# Mutating a minibinder against a PadR domain protein

The target was the transcription regulator PadR N-terminal domain-containing protein from Candidatus Bathyarchaeota.

Target sequence: MGVKRIALNENDRIQLYIREVRERCLKSFLDVIIAYLLFIKPSWGYEIIAKIYGKLHILLSPGVVYPLLHSMEKKGLVKKERLERKEIYSLTEEGKKWLKQMLDASSYENVEFLHRYIQATAHESLEDWGEAAVEEHL

Starting minibinder: MSREEALQEARDAMDKVIELSKKLYSPGTVEYLREWFEMAIEEADVDSEEGQRFAIKVLKNRIKDPEMRRYLEEFERALERFRKLN

Co-folded model of the target and the binder:
């Protein structure tokens, strides 16, 4: 990036971290998000990028989206079809089944796992956090 | 002017931007710019004005160097001619 870092107050700093966590979560579920978009309407790569940007204000590059689409195609979750020189992606029947399963498993409780782990261990000393912090009771 | 000639003009301008970008940016950033140039061309090829404009806007937001901007504007003009000759 060519933009200089601007000094921020505490609230602005917290908002930057909130955005960072959100982007990490988005990228972790990007295949599910793309599958959902394709479930609503078959689309080509530009449309997927534009829809995610419009809804979530996260700009994904073609270098992020296309390799993921190719991976999903190799897994049999999406298929592409050439229509008037555009490559239109859509869900296969397997993709629809997979999407339903992923959405069912994405309940609030399951997505919170990291937060719950940190809270469960927050009462331990830093010394207890050392080599034994990731105990098997998870 | 033929569609092929307009496309070649756009590609020549793109190549100039990419050549200059190697002096200012990391290889990863240069590839990022190339990805968006390629998307702009693909969208123009299928007469997608919205997609072409979206990709150009991304490039304009990232490219601030005056010399690179001059060639980016040449790219934009040539690509518009290419799209209109569809």
């Amino acid at each position: 990036m060519g933009v200089k870092r601007i000094a921020l107050n505490e609230n602005d700093r917290i908002q930057l971290y909130i955005r960072e966590v959100r982007e990490r979560c988005l990228k972790s579920f990007l295949d599910v998000i793309i599958a959902y978009l394709l479930f609503i309407k078959p689309s080509w790569g530009y449309e997927i990028i534009a829809k995610i940007y419009g809804k979530l204000h996260i700009l994904l590059s073609p270098g992020v989206v296309y390799p993921l689409l190719h991976s999903m195609e190799k897994k049999g979750l999406v298929k592409k079809e050439r229509l008037e020189r555009k490559e239109i992606y859509s869900l296969t029947e397997e993709g629809k089944k997979w999407l339903k399963q992923m959405l069912d498993a994405s309940s609030y409780e399951n997505v919170e796992f990291l937060h719950r782990y940190i809270q469960a261990t927050a009462h331990e000393s830093l010394e207890d956090w050392g080599e034994a912090a990731v105990e098997e009771h998870l | 002017m033929s569609r092929e000639e307009a496309l070649q003009e756009a590609r020549d301008a793109m190549d100039k931007v990419i050549e200059l970008s190697k002096k200012l940016y990391s290889p990863g950033t240069v590839e990022y710019l190339r990805e968006w140039f390629e998307m702009a061309i693909e969208e123009a090829d299928v007469d997608s004005e919205e997609g072409q404009r979206f990709a150009i806007k991304v490039l304009k937001n990232r490219i601030k160097d005056p010399e690179m901007r001059r060639y980016l504007e040449e790219f934009e003009r040539a690509l518009e001619r290419f799209r209109k000759l569809n």

All structures and outcomes here are a model's predictions, plausible but untested by experiment.

## Tyr32 to Phe

The first candidate changed the binder's Tyr32, which lay in helix 2 against the target's Ser61, to Phe. Predicted affinity was lower than for the starting design, which remained the baseline.

Phe32 held no lasting contact with the target. The binder's Trp36 also left Ser61, and its Glu35 lost a hydrogen bond to the target's Gly63 backbone. The missing hydroxyl may have helped seat the ring beside this polar loop.

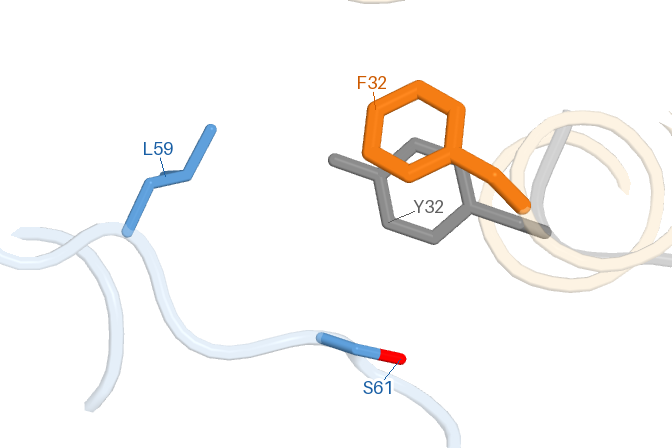
Tyr32 to Phe near the target's Leu59 and Ser61, with the old side chain gray, the new one orange and target residues blue. Dashes in these pictures mark polar contacts in a single prediction; the text counts only contacts that most of the models share.

## Val46 to Thr

At the end of helix 2, the binder's Val46 rested against the target's Arg85 and Lys86. With Thr in its place, predicted affinity decreased sharply, and the mutation was dropped.

The model could not place this binder reliably. Thr keeps Val's branched shape but swaps a methyl for a hydroxyl, which may have been poorly suited to the hydrocarbon stems of Arg and Lys.

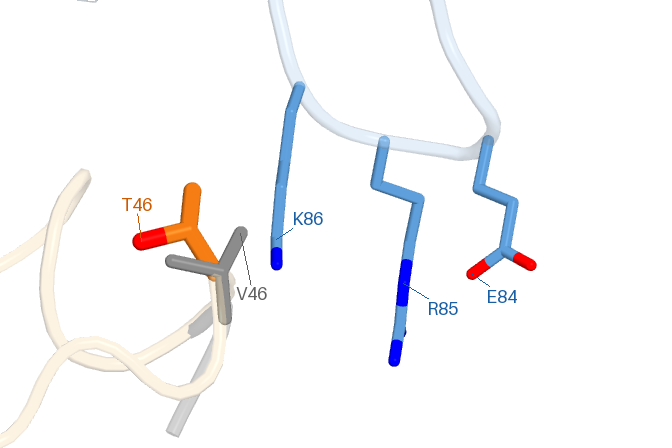
Val46 to Thr beside the target's Glu84, Arg85 and Lys86.

## Gly51 to Ser

Gly51, in the binder's helix 3, only grazed the target's Tyr46. The candidate with Ser here came out behind in the prediction and was set aside.

Ser51 did reach Tyr46, but the binder's Glu43 lost contact with that ring. Even a small side chain may have intruded on space the tyrosine needed.

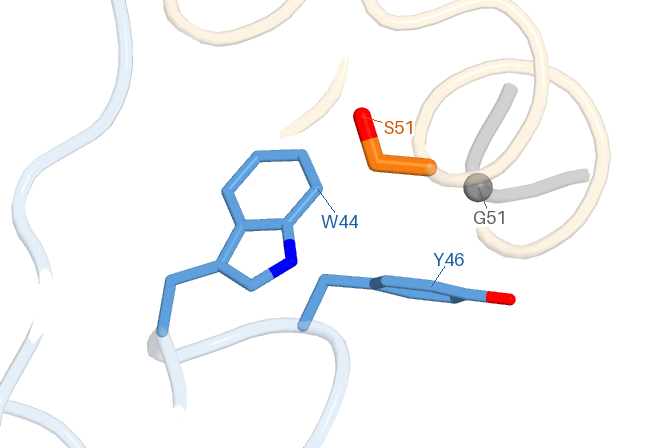
Gly51 to Ser with the target's Trp44 and Tyr46.

## Glu35 to Ala and Asp45 to Ser

Both mutations fell in helix 2. The binder's Glu35 hydrogen-bonded to the target's Ser61 and Gly63 backbone and touched Pro62, while its Asp45 made a backbone hydrogen bond to the target's Arg85. Predicted affinity was essentially unchanged, and the baseline stayed.

Ala35 kept only the Pro62 contact, and Ser45 had no stable partner. The binder's Arg3 no longer sat near the like-charged Arg85, so relief of repulsion may have offset the losses, or those hydrogen bonds may have been worth little.

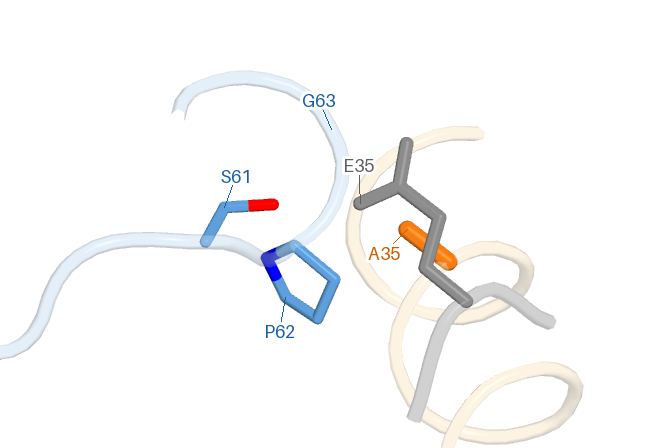
Glu35 to Ala facing the target's Ser61, Pro62 and Gly63.

## Val58 to Leu

The binder's Val58, in helix 3, met the target's Leu59. Lengthening it to Leu left the candidate far behind in the prediction, so Val was retained.

No dependable binding arrangement emerged. Both residues are hydrophobic, which suggested a problem of size or shape.

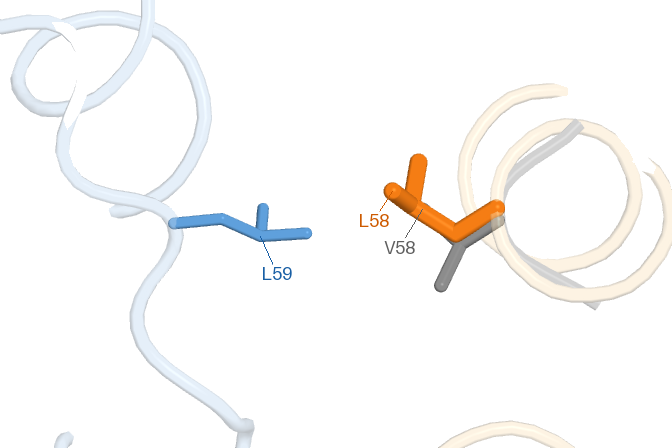
Val58 to Leu next to the target's Leu59.

## Val46 to Ala

This candidate replaced the binder's Val46, lying against the target's Arg85 and Lys86, with Ala. Predicted affinity increased, and it became the new baseline.

Ala46 kept both contacts, and the binder's Trp36 gained one with the target's Ile49. Unlike Val and Thr, Ala has no branch near the backbone and favors helices, so it may have let helix 2 settle more comfortably against the target.

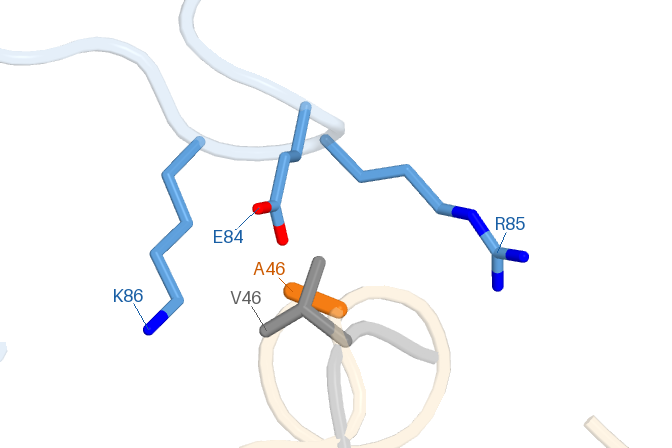
Val46 to Ala beside the target's Glu84, Arg85 and Lys86.

## Val58 to Leu, with Ala46 in place

The binder's Val58, the neighbor of the target's Leu59, was changed to Leu on the new baseline. Predicted affinity was much lower, and the candidate was discarded.

This time the contacts could be read. Leu58 still touched Leu59, but the binder's Phe54 no longer did, and its Trp36 lost the target's Ser61. The longer side chain probably displaced these aromatic neighbors.

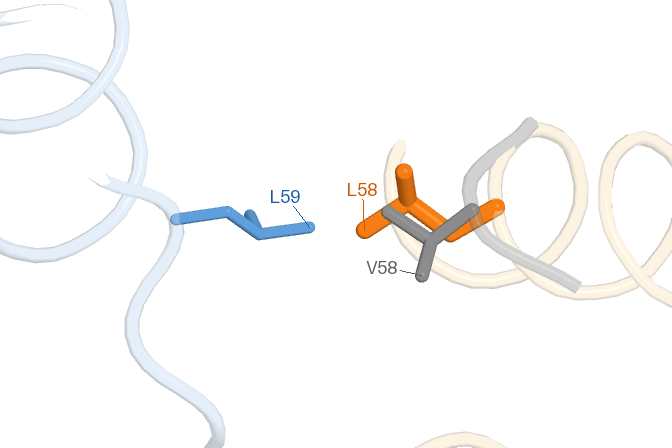
Val58 to Leu in the Ala46 design, with the target's Leu59.

## Met39 to Asp and Phe54 to Trp

The binder's Met39, in helix 2, contacted the target's Tyr46, Ile49, Pro62 and Tyr66. Its Phe54, in helix 3, covered the target's Tyr46, Ile49, Ala50, Tyr53 and Leu59. With Asp39 and Trp54, predicted affinity decreased steeply, and neither was kept.

The model found no convincing complex. Asp would put a charge on a hydrophobic surface, at the cost of shedding its water, and Trp might overfill the space Phe occupied. Either or both could have been responsible.

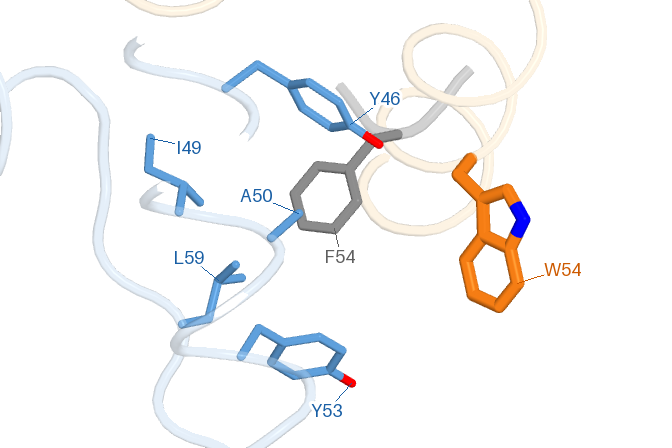
Phe54 to Trp, laid onto the earlier design's pose, with the target's Tyr46, Ile49, Ala50, Tyr53 and Leu59.

## Tyr32 to Met and Phe54 to Tyr

Here the binder's Tyr32, against the target's Ser61, became Met, and its Phe54, on the hydrophobic patch around the target's Ile49, became Tyr. The pair came out behind in the prediction, leaving the baseline intact.

Met32 only brushed Ser61, and Tyr54 retained just the target's Ala50. The binder's Met39 also lost the target's Tyr66, and its Glu43 lost Trp44 and Tyr46. Like Trp, Tyr adds bulk and a polar group, which may have fitted badly at position 54, though Met32 could share the blame.

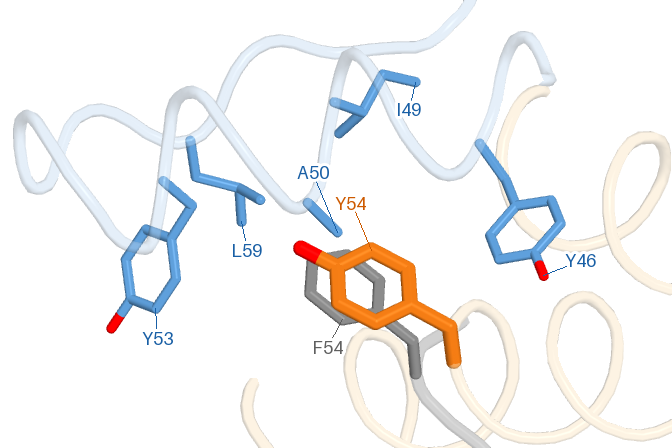
Phe54 to Tyr among the target's Tyr46, Ile49, Ala50, Tyr53 and Leu59.

## Val58 to Ala

The next mutation shortened the binder's Val58, beside the target's Leu59, to Ala. This candidate fell far behind in the prediction and was not carried forward.

Its position on the target was uncertain. Ala probably left a gap where Leu had caused crowding, suggesting that this site needed something very close to Val in size.

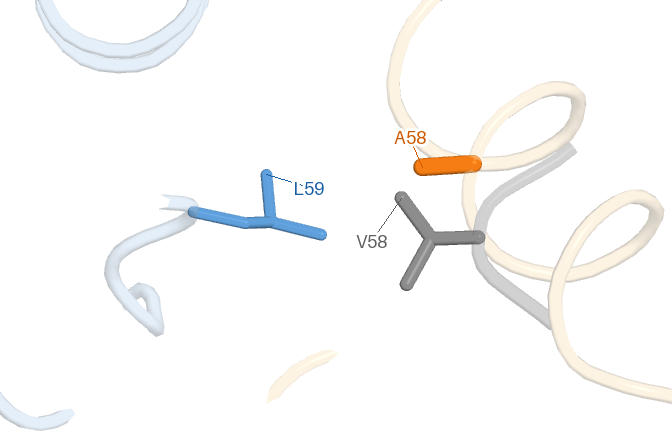
Val58 to Ala next to the target's Leu59.

## Glu42 to Arg

In helix 2, the binder's Glu42 made only glancing contact with the target's Tyr66. Predicted affinity was higher with Arg, which joined Ala46 in the baseline.

Arg42 lay against Tyr66. Its greater reach and flat, positively charged tip probably suited an aromatic ring better than a carboxylate did.

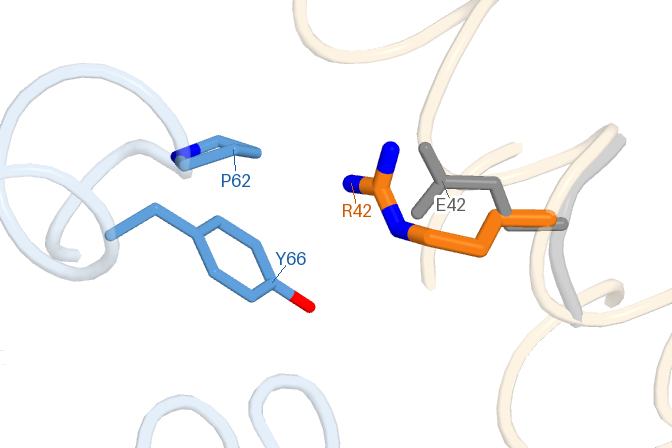
Glu42 to Arg near the target's Pro62 and Tyr66.

## Arg34 to Gly and Met39 to Phe

Both positions were in the binder's helix 2. Arg34 had no regular target contact, whereas Met39 now touched the target's Ile49, Pro62 and Tyr66. The candidate with Gly34 and Phe39 came out ahead in the prediction, and both entered the baseline.

Gly34 stayed clear of the target, while Phe39 held Met's contacts and added the target's Tyr46. The binder's Asp47 gained a salt bridge to the target's Arg85, and its Ala46 left Arg85 but formed a backbone hydrogen bond with Lys86. The binder's Glu35 lost the target's Pro62 and its bond to Gly63.

A rigid ring plausibly filled this hydrophobic site better than Met, and without Asp's charge. However, neither mutation was tested alone, so the credit could not be assigned.

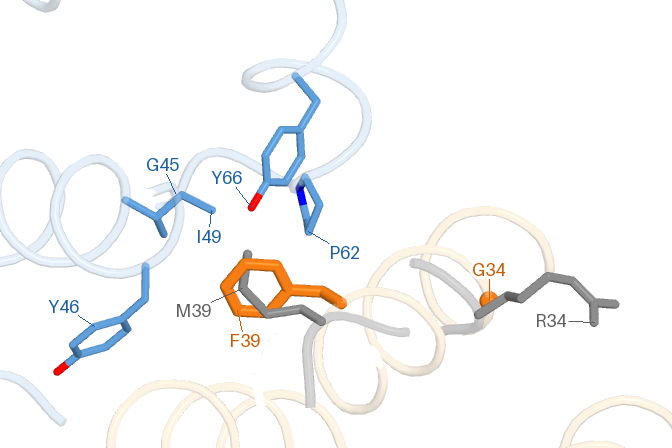
Met39 to Phe and Arg34 to Gly, with the target's Gly45, Tyr46, Ile49, Pro62 and Tyr66.

## Ala46 to Val and Arg83 to Asn

The binder's Ala46, which touched and hydrogen-bonded to the target's Lys86, reverted to Val. Its Arg83, in helix 4 and just within reach of the target's Arg85, became Asn. Predicted affinity was far lower, so the baseline held.

Val46 touched Arg85 and Lys86 but lacked the backbone hydrogen bond, and Asn83 made no lasting contact. The binder's Glu43 lost its bond to the target's Trp44, and its Asp47 and Asn86 each lost an interaction with Arg85. This agreed with the earlier preference for Ala46, although Asn83 may have contributed.

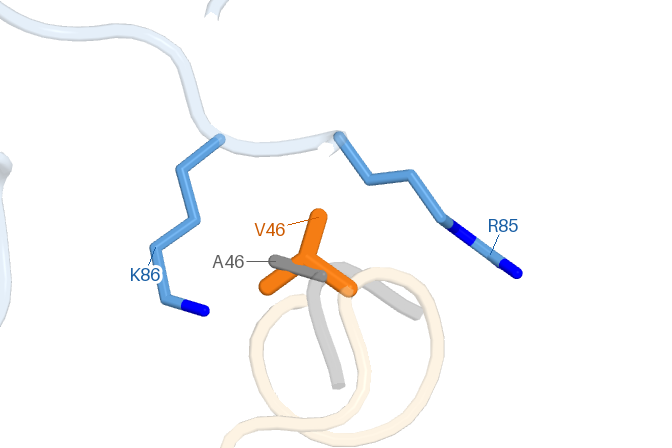
Ala46 to Val beside the target's Arg85 and Lys86.

## Ala13 to Leu and Glu35 to Gln

The binder's Ala13, in helix 1 and off the interface, became Leu. Its Glu35, which hydrogen-bonded to the target's Ser61 and touched Gly63, became Gln. Predicted affinity stayed about level, and neither mutation was adopted.

Leu13 did not engage the target, and Gln35 reproduced Glu's contacts. An amide can also hydrogen-bond with serine, so the charge was probably unnecessary.

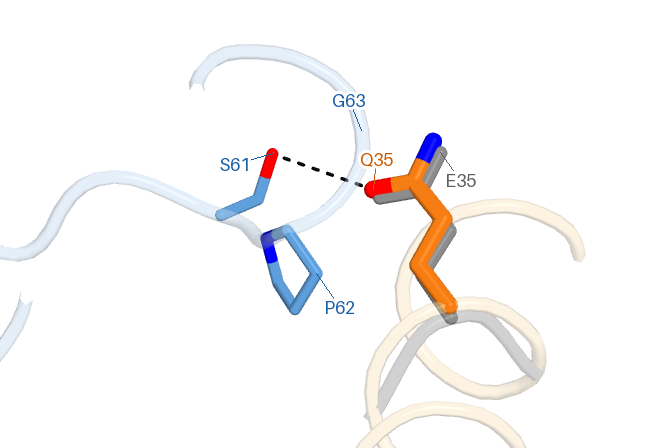
Glu35 to Gln, from the Leu13 candidate, with the target's Ser61, Pro62 and Gly63.

## Glu35 to Gln and Leu85 to Ala

The binder's Glu35, facing the target's Ser61 and Gly63, again became Gln. Its Leu85, a helix 4 residue with no consistent target contact, became Ala. The prediction put this candidate roughly even with the baseline, which was kept.

Gln35 preserved the same contacts and Ala85 gained none, further suggesting that position 35 was tolerant.

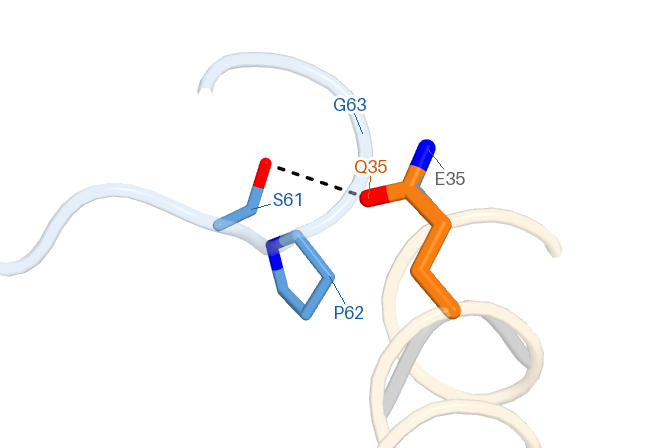
Glu35 to Gln, from the Ala85 candidate, with the target's Ser61, Pro62 and Gly63.

## Asp47 to Glu

In the loop after helix 2, the binder's Asp47 lay against the target's Arg85 in a salt bridge. Extending it to Glu decreased predicted affinity, so Asp stayed.

The salt bridge survived, but its surroundings shifted. The binder's Ala46 traded the target's Lys86 for Arg85, its Asn86 lost a hydrogen bond to Arg85, and its Glu43 left the target's Tyr46. Its Trp36 gained the target's Ile49. Accommodating the extra methylene may have pushed the loop out of its preferred position.

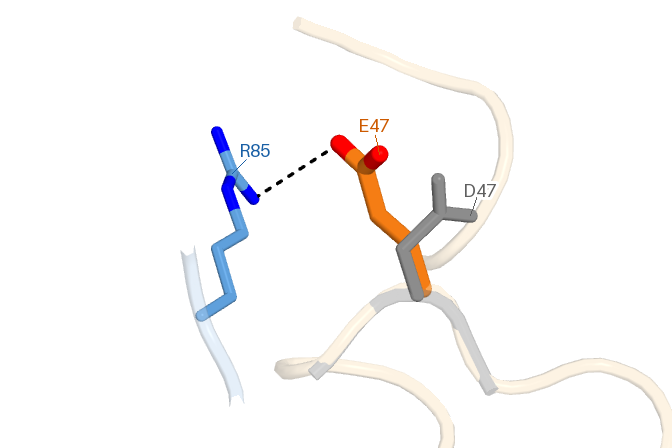
Asp47 to Glu with the target's Arg85.

## The final design

The best design combined Val46 to Ala, Glu42 to Arg, Arg34 to Gly and Met39 to Phe. Its predicted affinity was much higher than the starting design's, and its interface was modelled with confidence.

Final sequence: MSREEALQEARDAMDKVIELSKKLYSPGTVEYLGEWFEFAIREADADSEEGQRFAIKVLKNRIKDPEMRRYLEEFERALERFRKLN

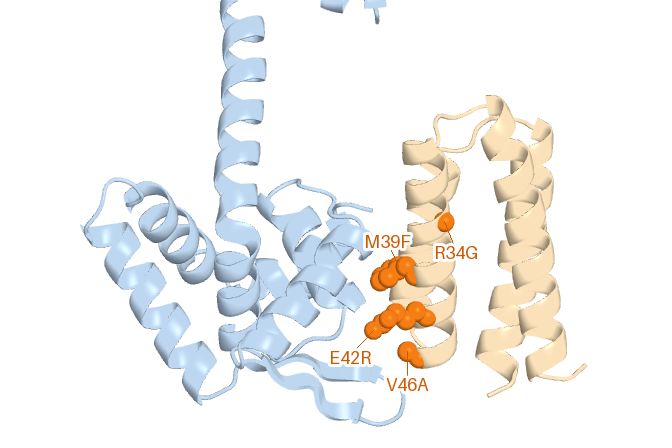
The final complex, with the target pale blue, the binder pale orange and side chains that differ from the start as orange spheres.

## What this target wants from a binder

The predictions favored closely fitted hydrophobic side chains from helices 2 and 3. The binder's Phe39 and Phe54 shared the target's Tyr46 and Ile49, while its Trp36, Phe54 and Val58 gathered around the target's Leu59. Val58 tolerated neither growth to Leu nor shrinkage to Ala. Candidates with Asp39, Trp54 or Tyr54 also fell behind, though each carried another mutation.

Around that core, the model preferred the binder's Tyr32, hydroxyl included, at the target's Ser61, and a long, cationic Arg42 at the target's Tyr66. Beside the target's Arg85 and Lys86, it favored a small, unbranched Ala46 and a short, acidic Asp47. Binder position 51 did better as Gly, and position 35 accepted Glu or Gln.

The predictions argued against charge in the hydrophobic core, branching at binder position 46, and extra length at positions 47, 51 and 58, where a residue could keep or gain a contact while its neighbors lost theirs.